The binder covers a largely hydrophobic stretch of an SDR family oxidoreductase from Pseudomonadota. Loops rich in glycine and phenylalanine form much of this surface, and neighboring helices add methionine, leucine and several polar side chains.

Target sequence: MKTVLITGSSSGFGKATAQLFLANGWNVIATMRQPQDGLFAASSNNLRVAALDVTDARSIRMAVSEAVNAFDGVDVLVNNAGFGAFLPLETTSDELTRRLFETNTLGTIAMVHAIVPHMRQRGSGTIVNVTSSVVFNPSPLVSVYTATKTAVEGFSEALHYELAPFGIHVKLVEPGYGPDTKFRTSMMAFNDANSFPAPYQPLLDARMSNLPEATTSLEDVANAVFRAANDTGATLRYPAGPDSVASAKMRAGLSEDDFLASKRGAYAVPRQ

The starting design is a 65-residue minibinder with three helices, the first of which supplies most of the interface.

Starting sequence: MSEYKDSPEEEAGYALLAAYVWFYMEFGDSEAAKEAKKLLKKFKNNKRFKKVRKSVEKILKNSKD

Folding the sequences together gives this model.
Amino acid sequence: MKTVLITGSSSGFGKATAQLFLANGWNVIATMRQPQDGLFAASSNNLRVAALDVTDARSIRMAVSEAVNAFDGVDVLVNNAGFGAFLPLETTSDELTRRLFETNTLGTIAMVHAIVPHMRQRGSGTIVNVTSSVVFNPSPLVSVYTATKTAVEGFSEALHYELAPFGIHVKLVEPGYGPDTKFRTSMMAFNDANSFPAPYQPLLDARMSNLPEATTSLEDVANAVFRAANDTGATLRYPAGPDSVASAKMRAGLSEDDFLASKRGAYAVPRQ
Amino acid sequence: MSEYKDSPEEEAGYALLAAYVWFYMEFGDSEAAKEAKKLLKKFKNNKRFKKVRKSVEKILKNSKD
Repeated sequence: MKTVLITGSSSGFGKATAQLFLANGWNVIATMRQPQDGLFAASSNNLRVAALDVTDARSIRMAVSEAVNAFDGVDVLVNNAGFGAFLPLETTSDELTRRLFETNTLGTIAMVHAIVPHMRQRGSGTIVNVTSSVVFNPSPLVSVYTATKTAVEGFSEALHYELAPFGIHVKLVEPGYGPDTKFRTSMMAFNDANSFPAPYQPLLDARMSNLPEATTSLEDVANAVFRAANDTGATLRYPAGPDSVASAKMRAGLSEDDFLASKRGAYAVPRQ
Repeated sequence: MSEYKDSPEEEAGYALLAAYVWFYMEFGDSEAAKEAKKLLKKFKNNKRFKKVRKSVEKILKNSKD
């Protein structure tokens, strides 16, 4: 019976992913900063809920040690913990920038750093890093968030080649935009979004005039993670959801100059 | 300033609407969806909010009441 360790499992994509792996007969170590009983419909001999703060080295060591020992090893690591921020770069504090990188980027790297010796000793394993379609379809007002997810993309591709000789597969899942009616996320840094200087108001209009069709479901993301976790082939990137797939295809089908021109056109605003 | 220009409160509300809609789309944040709905109601007579109401409501249609 295979075992998956999932970060950021209390809500959203992480919770849906944990539920899908349980439904498919996996052992699941569902982790979150503050463990809560009853998050999953039924207790199961296949389920462990554990505390994990991906920004805390001691928390990582304890959670990985527990995961390795709970079900006789970890076959898959899913890095899903993260949070976002929506505001101009010029009003994004140094502290918020650091916190975004600490969680989204350095936390992912630290989790992978902690699990790789275990997987290498076993000669097998899969690491799935959840990023976002923002990495191939950026938009204004989320530049630091986009940077943190893009850093994970480069890290993952380099590691994909580096770990292959040890039977370790590295995969990226890139969710699109999708509604969810029952989740809370780590959006606490959002409270800094009130700092929008007046010159940014036309850009906000441009963004709101170009809202995407949000067609990615929780099931699309969970299925993409499950597929990536079970794929021993050479595929690296798994866009999750119809809008993510379409955006990735469009980006790949355009020259850089044509892509940039189309995006500049979409966000064109009068000079202030 | 121009008569059509939003007040500071309206500008802040619109920026918050855009942010909450993004957090809902990117993360499925149900609290962000609730806050977005409150802003649409609070500023229902504002021209910018009127312009985007249908598209925002379409995105939010699967969120909790």

Every structure and effect described here is a computed prediction, with no laboratory measurement behind it. Each design makes substitutions in the best binder so far, called the parent.

## Design 1: Ala19Phe/Glu26Phe/Phe27Ile/Arg48Ser

Ala19Phe/Glu26Phe/Phe27Ile/Arg48Ser is a far poorer predicted binder than the start. In the parent's first helix, Ala19 rests on target Phe86, Glu26 hydrogen-bonds to target Ser132 and Tyr145, and Phe27 lies against target Phe83, Gly84 and Tyr145. Arg48, in the binder's third helix, bonds to target Gln201 and forms a salt bridge with Asp205. The variant cannot be placed reliably, and no single substitution can be blamed.

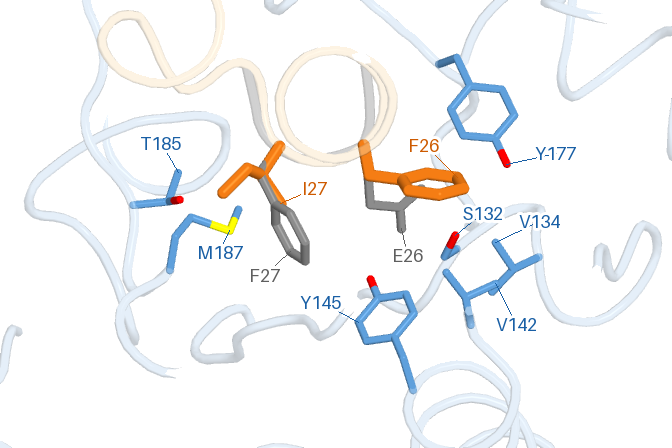
Phe27Ile and Glu26Phe are overlaid on the parent's pose, with old side chains gray, new ones orange, and target residues including Ser132 and Tyr145 blue. Only one of the repeated predictions is pictured each time, with dashes for its possible hydrogen bonds; the text follows the consensus of the predictions, so the two can differ.

## Design 2: Phe27Leu

Phe27Leu alone ranks much lower. The leucine touches target Phe183 but gives up the ring's contacts with Phe83, Gly84 and Tyr145, and a new contact between binder Trp22 and target Ala85 does not compensate. A flat ring probably fits here better than a branched side chain.

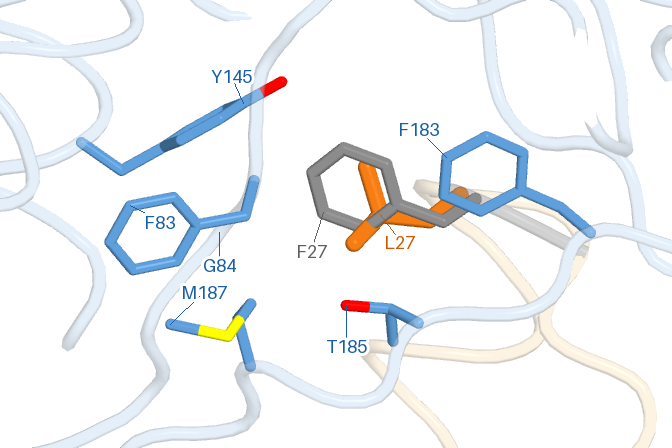
Phe27Leu is shown beside target Phe83, Gly84, Tyr145 and Phe183.

## Design 3: Glu11Leu/Ala15Ser/Ala19Thr/Trp22Phe

With Glu11Leu/Ala15Ser/Ala19Thr/Trp22Phe, predicted binding is sharply reduced. Along the parent's first helix, Glu11 meets target Gln201, the alanines touch target Phe196 and Phe86, and Trp22 spans target Gly84, Phe86, Val142 and Tyr145. Adding hydroxyls and shrinking the ring may spoil this hydrophobic face, but no dependable pose emerges to support that idea.

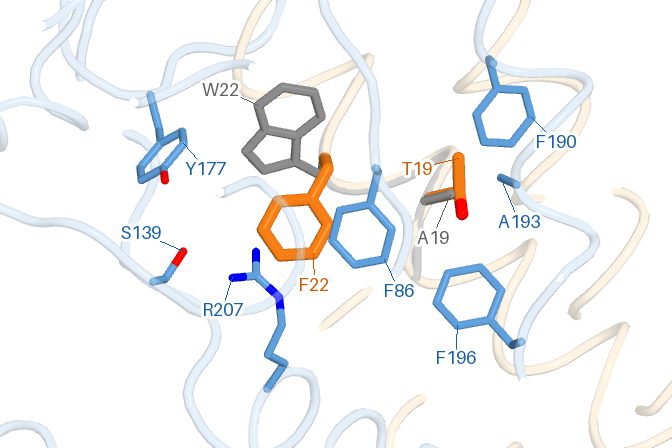
Trp22Phe and Ala19Thr are laid onto the parent's pose near target Phe86, Phe190 and Phe196.

## Design 4: Tyr14Phe/Phe23Tyr/Lys58Asn/Lys64Pro

Tyr14Phe/Phe23Tyr/Lys58Asn/Lys64Pro is a better predicted binder and becomes the parent. In the first helix, the old Phe23 touches target Gly84, Ala85 and Phe190. Tyrosine instead lies against target Ala85, Phe86, Met187 and Asn191, and hydrogen-bonds to Asn191 and the Phe86 backbone.

Binder Phe14 loses a hydrogen bond to target Asp205 but stays against Leu204, Asp205 and Met208. The replaced lysines only graze the target, and their successors make no lasting contact. Tyr23 is a plausible source of the gain, though this design does not isolate it.

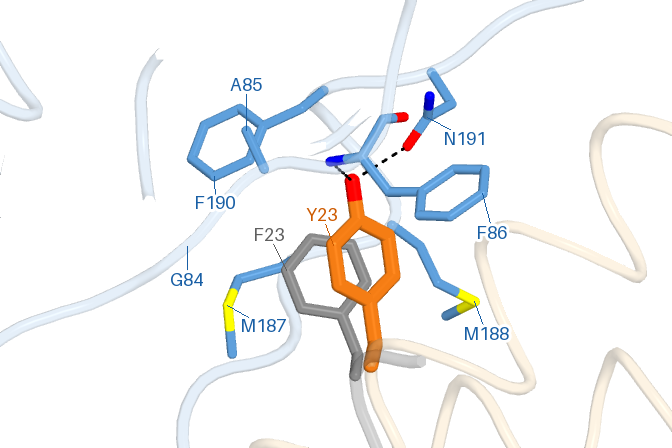
Phe23Tyr appears with target Ala85, Phe86, Met187 and Asn191.

## Design 5: Glu26Ser

Glu26Ser is predicted to bind more tightly and is carried forward. Serine keeps the contact with target Tyr177 while giving up glutamate's hydrogen bonds to Ser132 and Tyr145. Burying a charge means stripping away water, which may cost more here than those bonds repay.

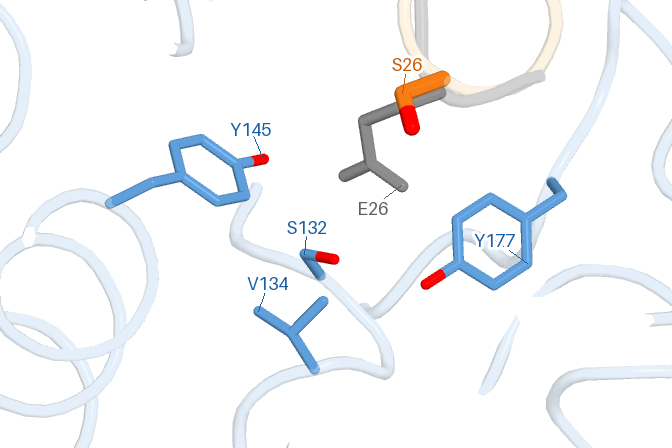
Glu26Ser is shown among target Ser132, Val134, Tyr145 and Tyr177.

## Design 6: Tyr24Ala

Tyr24Ala is predicted to destabilize the complex greatly. This first-helix tyrosine leans on target Pro179 and hydrogen-bonds to its backbone, whereas alanine hardly reaches it. Losing both ring and hydroxyl likely loosens the hold on that loop.

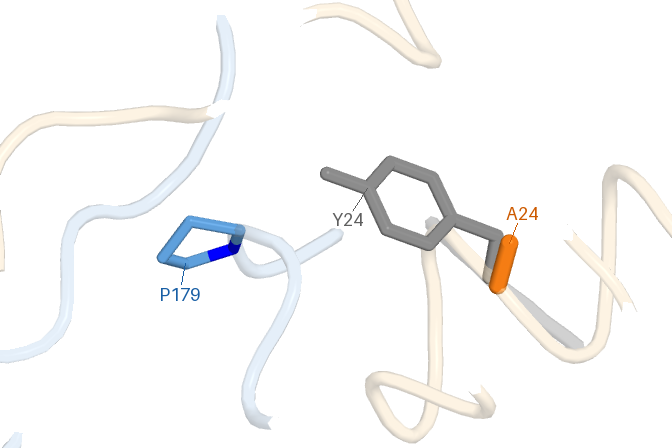
Tyr24Ala is drawn next to target Pro179.

## Design 7: Phe14Trp/Ala15Ser/Ala18Gly/Trp22Phe

Phe14Trp/Ala15Ser/Ala18Gly/Trp22Phe ranks far below the parent. Binder Trp14 and Ser15 gain hydrogen bonds to target Asp205 and Gln201, respectively. However, Gly18 only brushes target Phe86 and Met208, where alanine makes steady contact, and Phe22 loses target Gly84, Ala85 and Tyr145.

Elsewhere, binder Glu11 and Arg48 lose backbone-mediated bonds with target Gln201, and binder Ser26 leaves target Tyr177. Lost packing seems to outweigh the new bonds, and glycine may also weaken the helix.

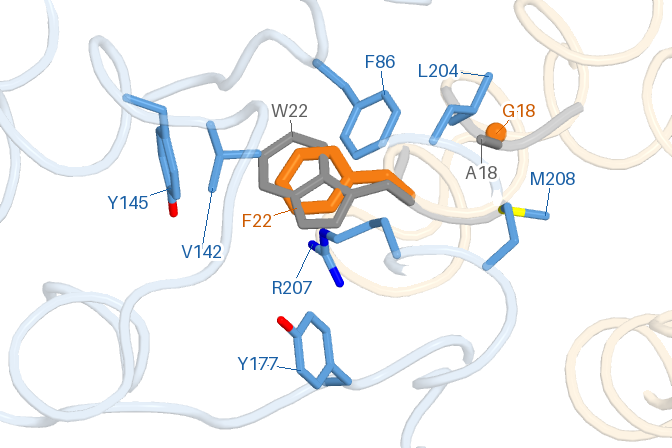
Trp22Phe and Ala18Gly are shown with target Phe86, Val142, Tyr145 and Met208.

## Design 8: Leu17Met/Tyr23Met/Phe27His/Lys51Ile

Leu17Met/Tyr23Met/Phe27His/Lys51Ile is predicted to bind much more weakly. In the parent, Leu17 touches target Met208, while Lys51 in the third helix scarcely meets target Ser209. The variant has no well-defined placement. Removing Tyr23's hydrogen bonds and making binder position 27 more polar are likely suspects, but their effects cannot be separated.

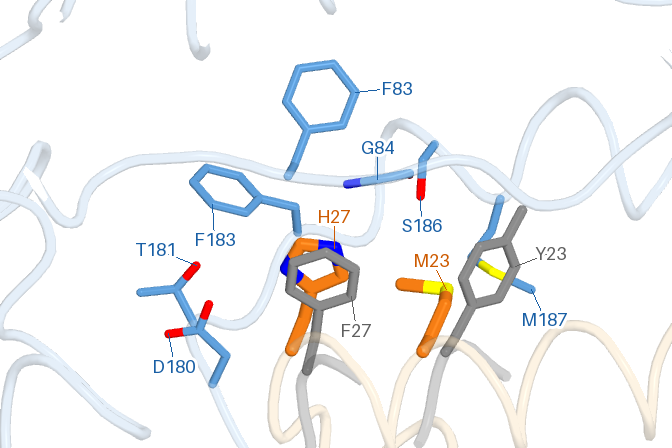
Phe27His and Tyr23Met appear near target Phe83, Gly84, Phe183 and Met187.

## Design 9: Ala32His

Ala32His makes a much poorer predicted binder. The alanine, in the binder's second helix, sits against target Met188. Histidine may be too bulky or polar for that spot, although the modelled complex is too uncertain to show a clash.

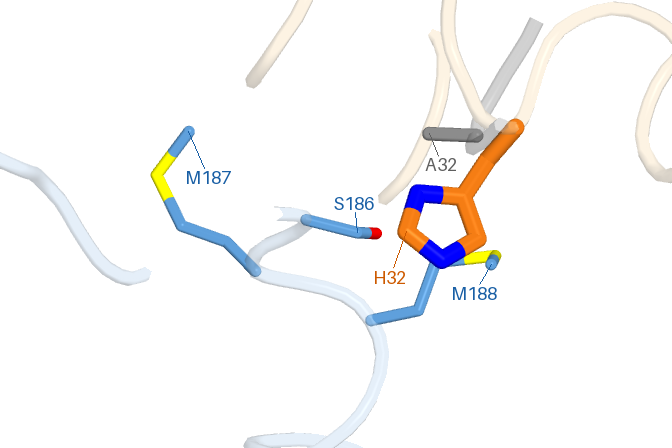
Ala32His is overlaid on the parent's pose beside target Ser186, Met187 and Met188.

## Design 10: Phe27Leu in the current parent

Phe27Leu again ranks far lower. In this parent the ring touches target Phe183 and Met187 as well as Phe83, Gly84 and Tyr145. With leucine, the binder finds no convincing position, which reinforces the inference that hydrophobicity alone is insufficient here.

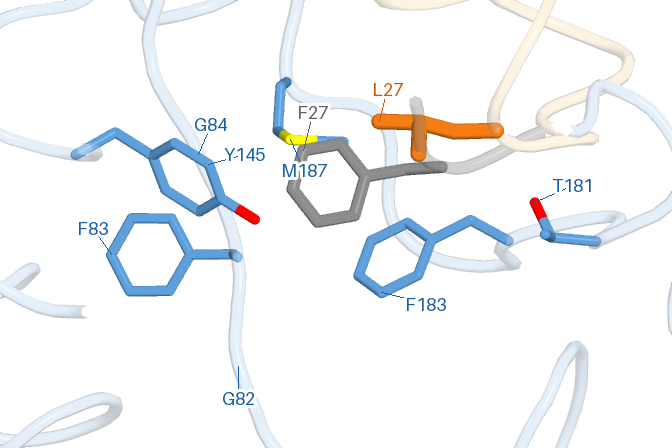
Phe27Leu is laid onto the parent's pose among target Phe83, Tyr145, Phe183 and Met187.

## Design 11: Tyr23Phe

Predicted binding drops steeply with Tyr23Phe. The substitution removes only the hydroxyl that bonds to target Asn191 and the Phe86 backbone, yet no reliable pose remains. Those bonds therefore appear important. The starting design does dock with Phe23, so the size of the penalty may depend on the other substitutions carried since.

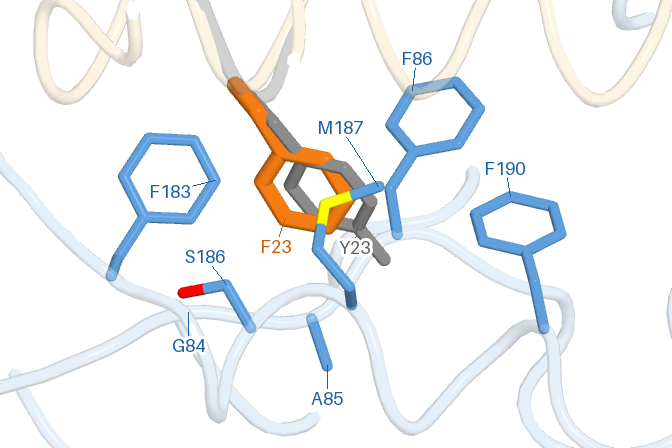
Tyr23Phe is shown with target Ala85, Phe86, Met187 and Phe190.

## Design 12: Phe14Leu/Leu17Ser/Asp29Asn/Glu35Asp

Phe14Leu/Leu17Ser/Asp29Asn/Glu35Asp is predicted to destabilize the complex severely. The parent's Phe14 and Leu17 both cover target Met208. Its loop residue Asp29 hydrogen-bonds to target Ser186 and the Met187 backbone, and its second-helix Glu35 touches target Met188. Thinner hydrophobic cover could contribute, but the variant's placement is unresolved and the cause stays open.

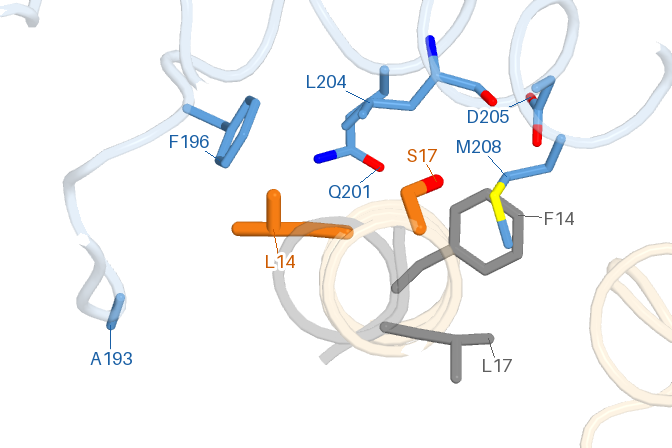
Phe14Leu and Leu17Ser are overlaid on the parent's pose near target Leu204, Asp205 and Met208.

## Design 13: Gly28Gln

Gly28Gln ranks lower than the parent. In the loop after the binder's first helix, glycine uses its backbone to hydrogen-bond with target Thr181 and Phe183. Glutamine trades those bonds for one to the target's Gly178 backbone and contacts with target Phe13, Pro179, Thr181 and Leu218. Glycine may permit a backbone shape worth more than the added contacts.

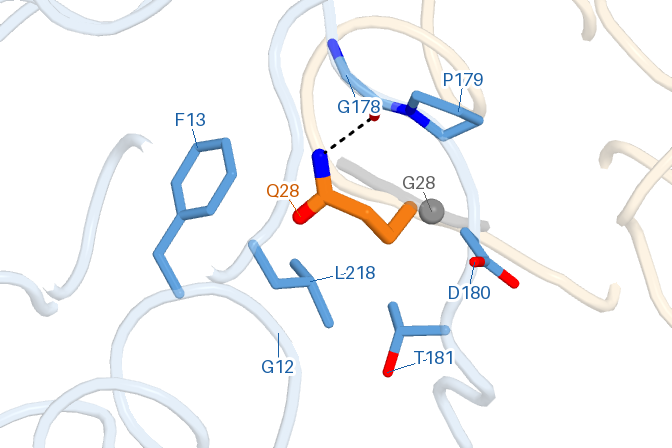
Gly28Gln appears beside target Phe13, Gly178, Pro179, Thr181 and Leu218.

## Design 14: Ile59Asn

Ile59Asn is predicted to bind far more weakly. This third-helix position swaps hydrophobic contact with target Leu211 for a hydrogen bond to the Pro212 backbone. Binder Leu16, Tyr24 and Ser26 also lose their packing against target Asp192, Pro179 and Tyr177, respectively, suggesting that isoleucine helps seat the whole binder.

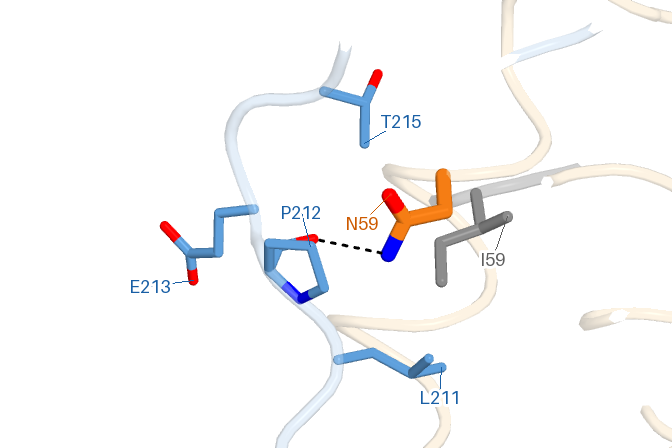
Ile59Asn is drawn with target Leu211, Pro212, Glu213 and Thr215.

## Design 15: Ser30Trp

Ser30Trp leaves predicted binding essentially unchanged, so the parent stays. At the start of the binder's second helix, serine only skims target Lys182 and Phe183. Tryptophan rests on target Thr181 and Lys182 and bonds to the Thr181 backbone, but binder Tyr24 loses its packing against target Pro179. These effects may cancel.

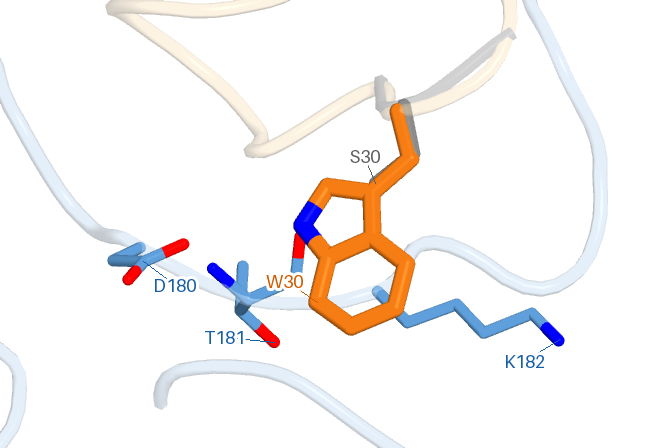
Ser30Trp is shown near target Asp180, Thr181 and Lys182.

## What the predictions favor

The best overall is design 5, which carries Tyr14Phe/Phe23Tyr/Glu26Ser/Lys58Asn/Lys64Pro. It ranks above the start, and its interface is predicted with confidence.

Final sequence: MSEYKDSPEEEAGFALLAAYVWYYMSFGDSEAAKEAKKLLKKFKNNKRFKKVRKSVENILKNSPD

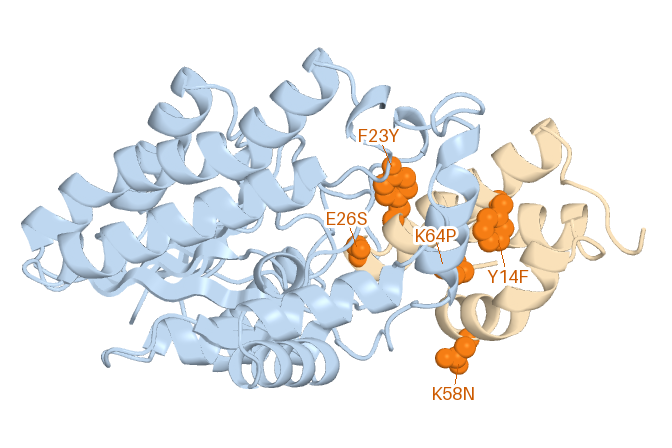
The final complex shows the target in pale blue and the binder in pale orange, with side chains that differ from the start as orange spheres.

The predictions favor a binder whose first helix presents specific aromatic side chains. Single substitutions support Phe27 among the target's aromatic rings, Tyr23 bonding to target Phe86 and Asn191, and Tyr24 against target Pro179. They also favor a small, neutral serine at binder position 26, glycine at 28, compact alanine at 32 and hydrophobic isoleucine at 59. Position 30 accepts either serine or tryptophan.

Binder Phe14, Leu17, Trp22 and the alanines at 15, 18 and 19 extend the hydrophobic face, while Arg48 pairs with target Asp205. Support for these is less direct, because they change only in groups. The predictions argue against shrinking the central rings, burying glutamate at position 26, crowding the alanine at 32, or giving up hydrophobic packing just to gain a hydrogen bond.